Designing a nanobody against a Paenibacillus FeS cluster biogenesis protein

The surface this nanobody covers has two parts: a helix bearing aromatic and acidic side chains, and a neighboring group of strands and loops where hydrophobic residues mix with charged ones. It belongs to an FeS cluster biogenesis domain-containing protein from Paenibacillus.

Target sequence: MKINVEPAVAQWYIDEMGLKHGDQLHIFVRLGGCGSVQPGMSLGITKEPSEAPRLKQVSEGIEFYMLEDQLWYLENKSLSLQFNEKEEGVGFYVS

Starting nanobody: QVQLVESGGGLVQTGGSLRLSCAASGRTLDNYRIGWFRQAPGKEREFVSSISWDTGRTFYANSVKGRFTISRDNAKNTVYLQMNSLKAEDTAVYYCAAQDGLRGNVRRPEDYDYWGQGTQVTVSS

Folding the sequences together gives this model.
């Protein structure tokens, strides 16, 4: 079970949120939205520091993480963040 | 919860200008993207423009580049859409929308969580 973040995704969030090297992005489970894994739930992302136990991946100097207590959402699969140039945005995929 | 109220719509002649406002309330807009969409009768809702609240980074549909300008006023919790050189094709209901957490795609209406009720823009010759 891994988090994979394309460099283009990390750069997108750097530009979008004004991130600096060492900043942390919290990927969290939210109610609602078009979820790919669990009906009625989806993933959100926000800038939030944490020292808690977490699954993490550093991309372009930015740490992307999910807290261990929310990893049940992934069902032992991996999370991939991919940039879609046509729609100008980040896709979240669990596989 | 974010509540969005559009204003500034109306009737204007071809080549004219109009400024739309989107007032947000209920929460600060940190980590939000605010977008404008429009819908003409019998058509799907289409992307017009958006702005990142945190950085002011902007995006535009190709059909409005050079004519429309999106901006924000942090103190008023408000986003503006300045529409210049208006064409008949710009006639539509214009909606303000907010995307929480920057998770989704800039251009997809399905990725926006909160919506205003819309304001009519009519461009006539």
């Amino acid at each position: 079970m891994k988090i994979n973040v394309e460099p283009a995704v990390a750069q997108w969030y750097i530009d979008e949120m004004g991130l600096k090297h060492g900043d942390q992005l919290h990927i969290f489970v939210r109610l609602g939205g078009c979820g790919s894994v669990q009906p009625g739930m989806s993933l959100g992302i926000t800038k939030e520091p944490s020292e808690a136990p977490r699954l993490k991946q550093v991309s372009e100097g930015i740490e992307f993480y999910m807290l261990e207590d929310q990893l049940w959402y992934l069902e032992n699969k991996s999370l991939s963040l991919q940039f879609n140039e046509k729609e100008e945005g980040v896709g979240f995929y669990v596989s | 919860q974010v509540q969005l109220v559009e204003s500034g719509g109306g009737l204007v002649q071809t080549g004219g200008s109009l400024r739309l406002s989107c007032a947000a309330s209920g929460r600060t807009l940190d980590n939000y993207r605010i977008g404008w969409f429009r819908q003409a009768p019998g058509k799907e809702r289409e992307f017009v423009s958006s702005i990142s609240w945190d950085t002011g980074r902007t995006f535009y549909a190709n059909s409005v580049k050079g004519r429309f300008t999106i901006s924000r006023d942090n103190a008023k919790n408000t986003v503006y859409l300045q529409m210049n050189s208006l064409k008949a094709e710009d006639t539509a209901v214009y909606y303000c929308a907010a995307q929480d957490g920057l998770r989704g795609n800039v251009r997809r209406p399905e990725d926006y969580d909160y919506w205003g009720q819309g304001t009519q823009v009519t461009v006539s010759s």

All structures and binding effects here are computational predictions, with no experimental measurements behind them. Residues are numbered sequentially along each chain, not by an antibody scheme. Every change is made in the nanobody, and each design is compared with the parent sequence, the best one up to that point.

1. G101E puts an acidic side chain on a CDR3 glycine that only grazes the target's I45. The change is predicted to impair binding severely, and the complex can no longer be modelled reliably. The loop may lack room for glutamate, or may need a backbone shape that glycine adopts more easily.

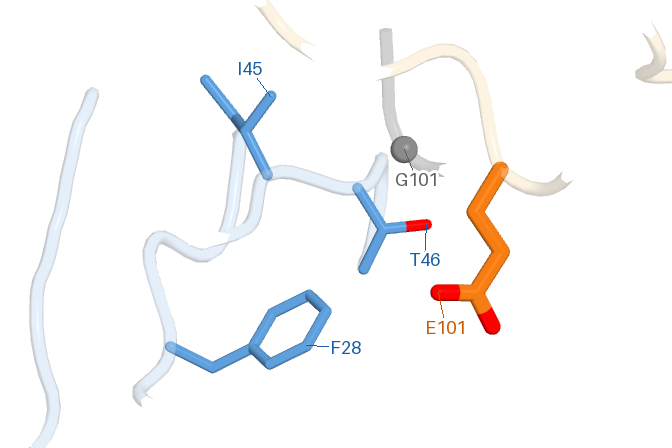
G101E near target F28, I45 and T46, with the old side chain in gray, the new one in orange and target residues in blue. Here and below, any dashes link polar atoms that lie close in one sampled model; only those that persist from model to model count as bonds in the text.

2. D100S removes a CDR3 charge at the fringe of the target's R30. Predicted binding is essentially unchanged. Serine makes no consistent target contact, and the backbone hydrogen bond between nanobody V106 and target E88 disappears. The aspartate seems to contribute little here, but the parent sequence keeps it.

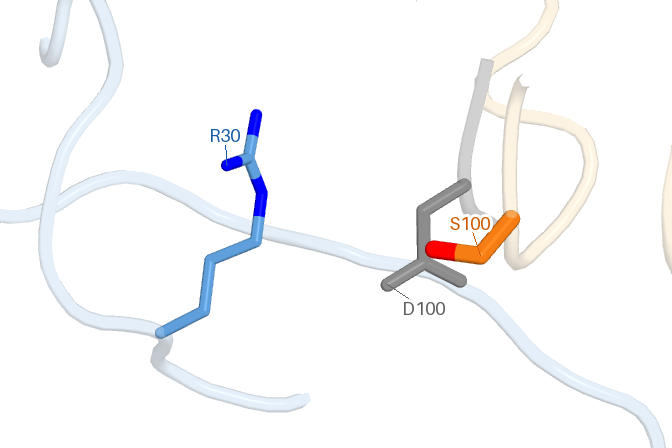
D100S beside target R30.

3. In CDR3, R107N replaces an arginine that forms a salt bridge with the target's E88. This is predicted to impair binding, and the nanobody's placement becomes uncertain. Short, neutral asparagine probably cannot replace the charge pairing.

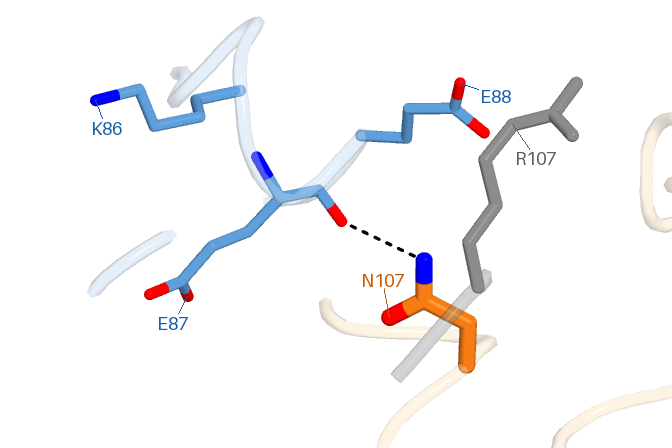
R107N with target K86, E87 and E88.

4. R33Q exchanges a CDR1 arginine, salt-bridged to E16 on the target helix, for glutamine. The model predicts impaired binding and offers no dependable structure. Glutamine can still donate hydrogen bonds, but in this parent sequence it apparently does not stand in for arginine.

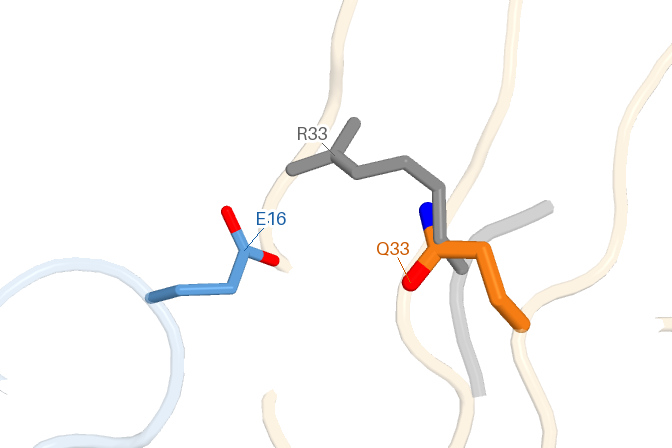
R33Q and target E16.

5. R33S puts a much smaller residue in place of that same partner of target E16. Binding is predicted to be greatly impaired, again without a trustworthy arrangement of the two proteins. Serine may leave a gap beside the glutamate, though there are no reliable contacts to confirm it.

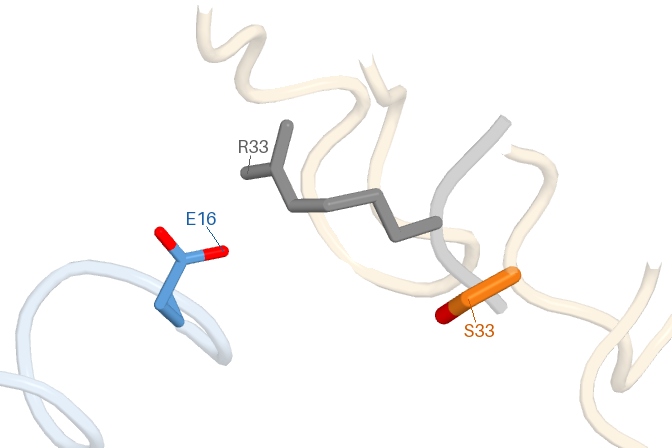
R33S next to target E16.

6. The CDR2 arginine changed by R57D lies against the target's W12 and D15 and makes another salt bridge to E16. The reversal is predicted to impair binding sharply, leaving the docking unresolved. A likely cause is that aspartate brings negative charge toward two target acids while giving up the reach to the tryptophan.

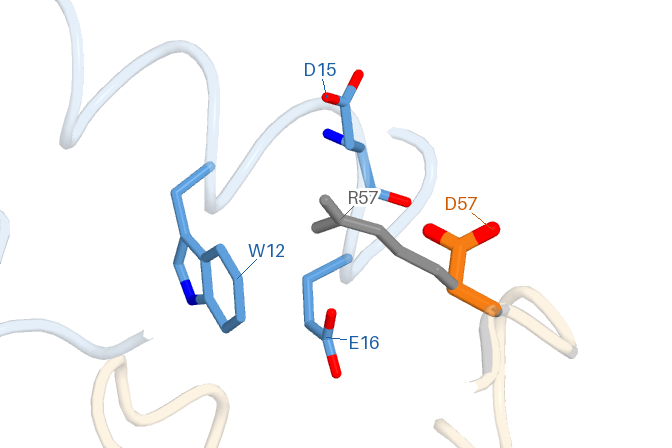
R57D, laid onto the parent sequence's pose, with target W12, D15 and E16.

7. T55S removes one methyl group from a CDR2 threonine that hydrogen bonds to the backbone of target E16 and rests against E16 and M17. The change is predicted to impair binding, and no reliable complex emerges. Since serine keeps the hydroxyl, the methyl may matter for filling space or orienting that hydrogen bond.

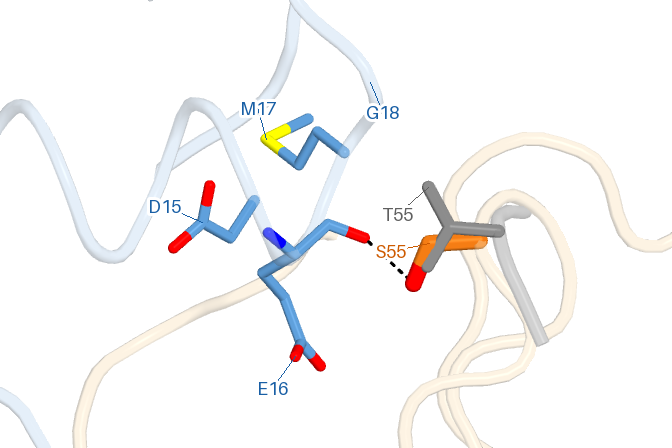
T55S among target D15, E16, M17 and G18.

8. R57K keeps the positive charge facing the target's W12, D15 and E16. It is predicted to impair binding, with the nanobody's position left in doubt. Charge alone appears insufficient: lysine lacks the flat guanidinium group that lets arginine lie against a ring and donate several hydrogen bonds.

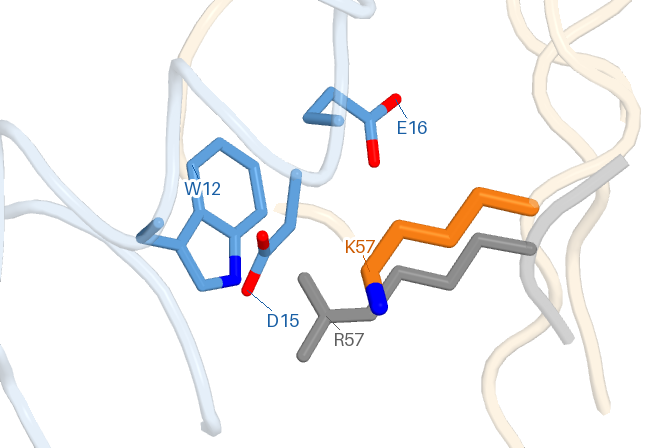
R57K with target W12, D15 and E16.

9. R57F puts an aromatic ring where arginine meets target W12 and D15 and pairs with E16. The prediction is a large impairment of binding, with no credible docked structure. Phenylalanine might suit the tryptophan, but it has nothing polar to offer the two acids.

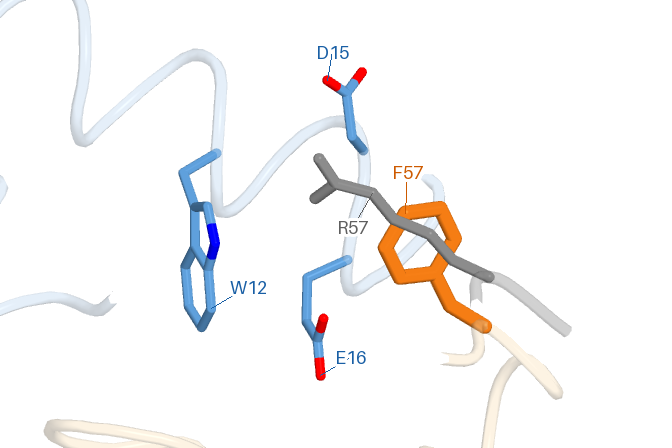
R57F facing target W12, D15 and E16.

10. Back in CDR1, R33Y trades the salt bridge to target E16 for a bulky ring with a hydroxyl. This is predicted to impair binding, and the modelled interface is too uncertain to read. Size and a hydrogen-bond donor together do not seem to be enough here.

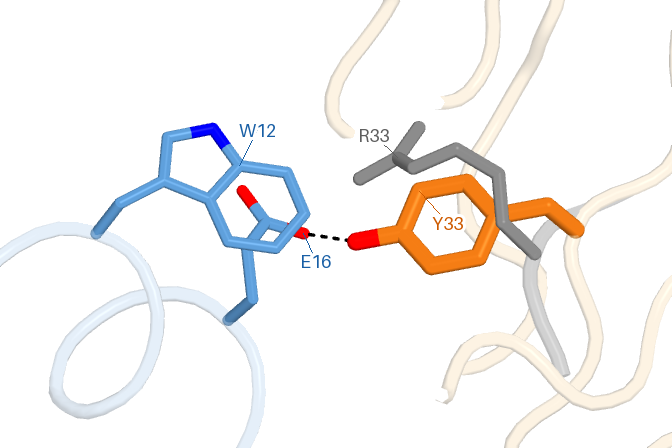
R33Y near target W12 and E16.

11. T55H places an imidazole ring where threonine fits against target E16 and M17 and bonds to the E16 backbone. Impaired binding is predicted, with no well-defined pose. Taken with the serine result, this suggests a close fit to threonine's small, branched shape.

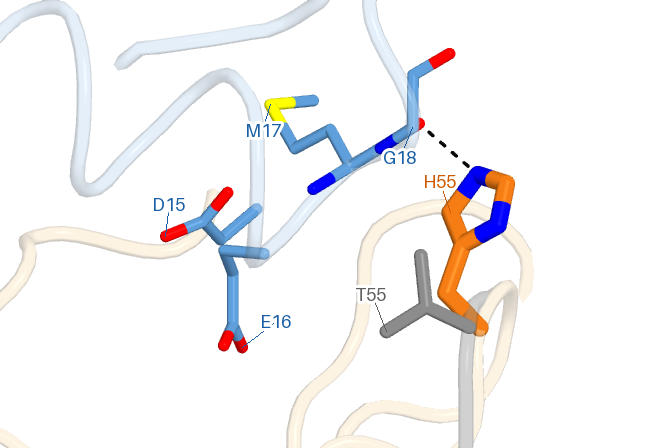
T55H with target D15, E16, M17 and G18.

12. L102Y changes a CDR3 leucine that touches the target's E16 and M17 and hydrogen bonds through its backbone to Y13. The change is predicted to improve binding. Tyrosine retains those contacts and also leans against Y13, so its broader ring may cover the helix better. In the nanobody's CDR2, S52 shifts its hydrogen bond from the backbone of target E16 to the side chain, and F59 now touches E16. This design becomes the parent sequence.

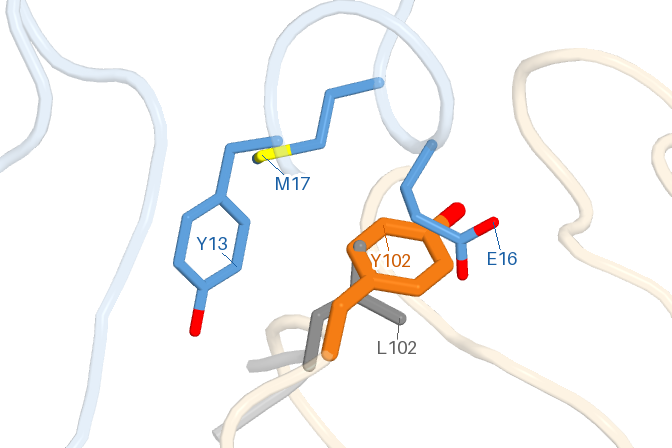
L102Y against target Y13, E16 and M17.

13. With Y102 in place, R33D reverses the charge of the CDR1 arginine paired with target E16. Predicted binding stays about the same, although the aspartate sits against E16, acid beside acid. Nanobody S52 returns to the E16 backbone, R57 gains a hydrogen bond to the backbone of target W12, and F59 loses touch with target E16 and E88. The new bond or Y102 may compensate, but the contacts do not really explain the tolerance. This salt bridge is evidently not essential in every setting, though R33 stays.

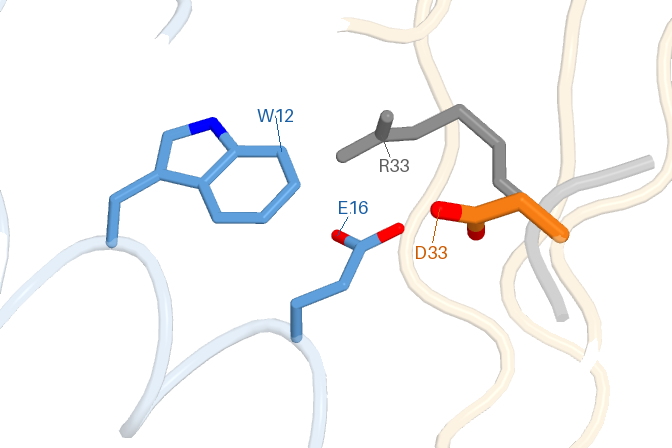
R33D with target W12 and E16.

14. N105F swaps out a CDR3 asparagine that hydrogen bonds to the target's E87 and touches E87 and G89. It is predicted to improve binding. Phenylalanine gives up the hydrogen bond but spreads across target N84, E87, G89 and V90. A glycine leaves the strand's surface open to a flat ring, and covering it probably outweighs one exposed polar bond. F105 joins Y102 in the parent sequence.

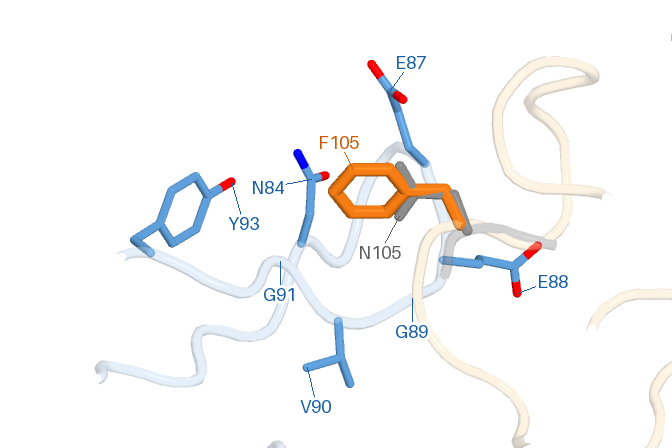
N105F over target N84, E87, E88, G89, V90, G91 and Y93.

15. R57S shortens the CDR2 arginine, which in this parent sequence contacts target W12 and forms a salt bridge with E16. The model predicts impaired binding. Serine hydrogen bonds to E16 but no longer reaches W12, while nanobody S52 moves its bond to the E16 backbone and F59 loses its E16 contact. A neutral hydrogen bond appears to be a poor substitute for arginine's two roles.

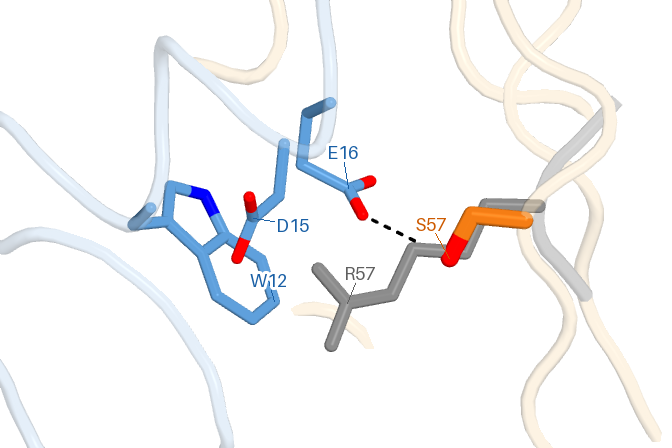
R57S beside target W12, D15 and E16.

16. R57V tries a small hydrophobic residue in place of the same contacts with target W12 and E16. This is predicted to impair binding. Valine only brushes target D15 and E16, and nanobody F59 again parts from E16. The results at this position suggest a need for length, charge and a flat end group together.

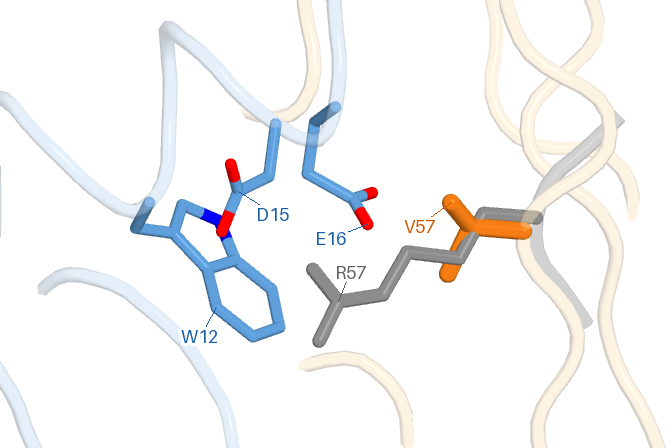
R57V near target W12, D15 and E16.

17. R103M replaces a CDR3 arginine that hydrogen bonds to the backbone of target C34 and L43, touches L43 and F92, and lies close to the positive R30. The change is predicted to improve binding. Methionine loses the hydrogen bonds but settles along target L43, G44, I45 and F92. Its flexible, nonpolar chain probably suits this hydrophobic patch and relieves repulsion from R30. M103 is carried into the parent sequence.

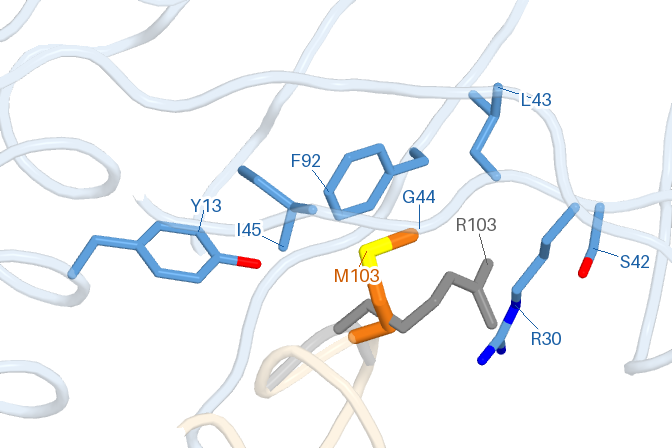
R103M among target Y13, R30, S42, L43, G44, I45 and F92.

18. G104E adds a side chain to the CDR3 glycine whose backbone hydrogen bonds to that of target V90. Binding is predicted to be strongly impaired. The backbone bond survives, and glutamate presses against target F92. In the nanobody, N31 trades its bond to the target's I45 backbone for one to T46, against which it no longer rests, and D54 leaves target M17. Placing a charge against a hydrophobic ring is probably costly, and the loop may also need glycine's flexibility.

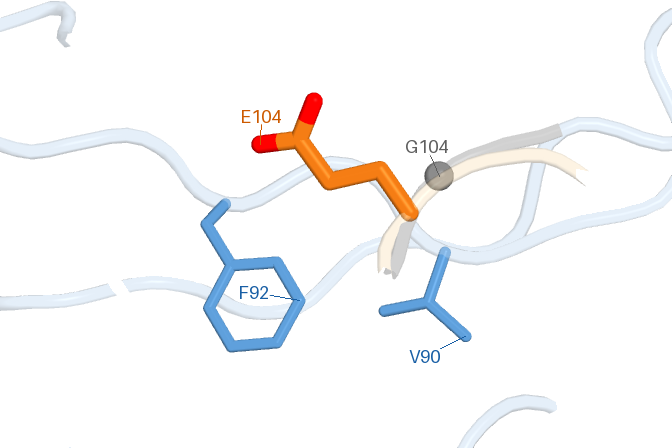
G104E with target V90 and F92.

19. Y102L restores leucine where tyrosine now touches target E16 and M17 and bonds through its backbone to Y13. The reversal is predicted to impair binding. Leucine keeps the backbone bond and contacts target Y13, M17, I45 and T46, but not E16. Nanobody R57 gains a salt bridge to target D15, and V106 and R107 gain backbone bonds to E87. However, nanobody N31 loses target I45 and T46, and M103 loses L43. Tyrosine may hold the loops in a better arrangement, though the mixed contacts leave the reason open.

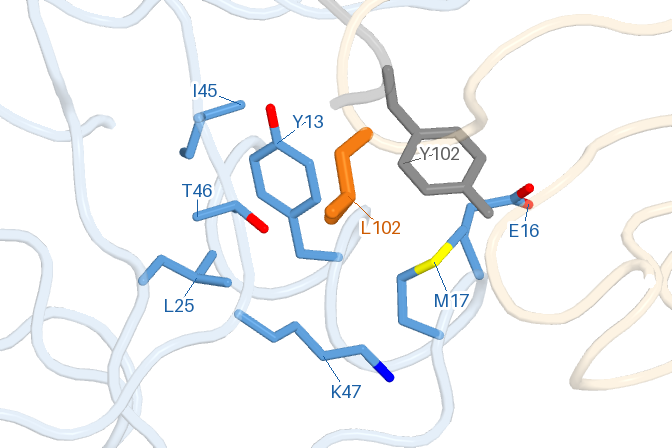
Y102L with target Y13, E16, M17, L25, I45, T46 and K47.

The best design overall is design 17, which combines L102Y, N105F and R103M. It is predicted to bind far better than the starting nanobody, and its interface is modelled with confidence.

Final nanobody: QVQLVESGGGLVQTGGSLRLSCAASGRTLDNYRIGWFRQAPGKEREFVSSISWDTGRTFYANSVKGRFTISRDNAKNTVYLQMNSLKAEDTAVYYCAAQDGYMGFVRRPEDYDYWGQGTQVTVSS

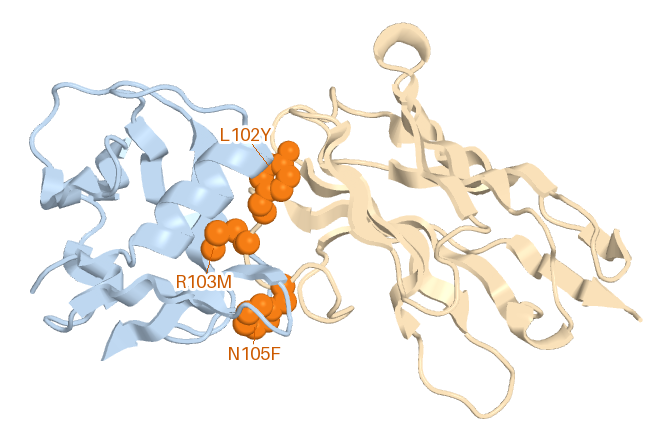
The whole final complex, with the target in pale blue, the nanobody in pale orange and side chains that differ from the start as orange spheres.

On the target helix, the predictions favor a binder that surrounds E16 and covers W12 and M17. That means arginine at nanobody position 57, threonine at 55 and tyrosine rather than leucine at 102. Arginine is a sound choice at 33, although aspartate is tolerated there alongside Y102.

On the strands, they favor nonpolar coverage from CDR3: methionine at 103 for the target's L43, G44, I45 and F92, and phenylalanine at 105 over G89 and V90. Charge pairs sit around this patch, with nanobody R107 meeting target E88, and nanobody D113 (never varied) and the apparently dispensable D100 meeting target R30.

The predictions argue against glutamate in place of the nanobody's G101 or G104, and against a positive charge at 103 beside target R30. They also disfavor even the conservative swaps R57K and T55S, which suggests that this helix asks for the right shape as well as the right chemistry.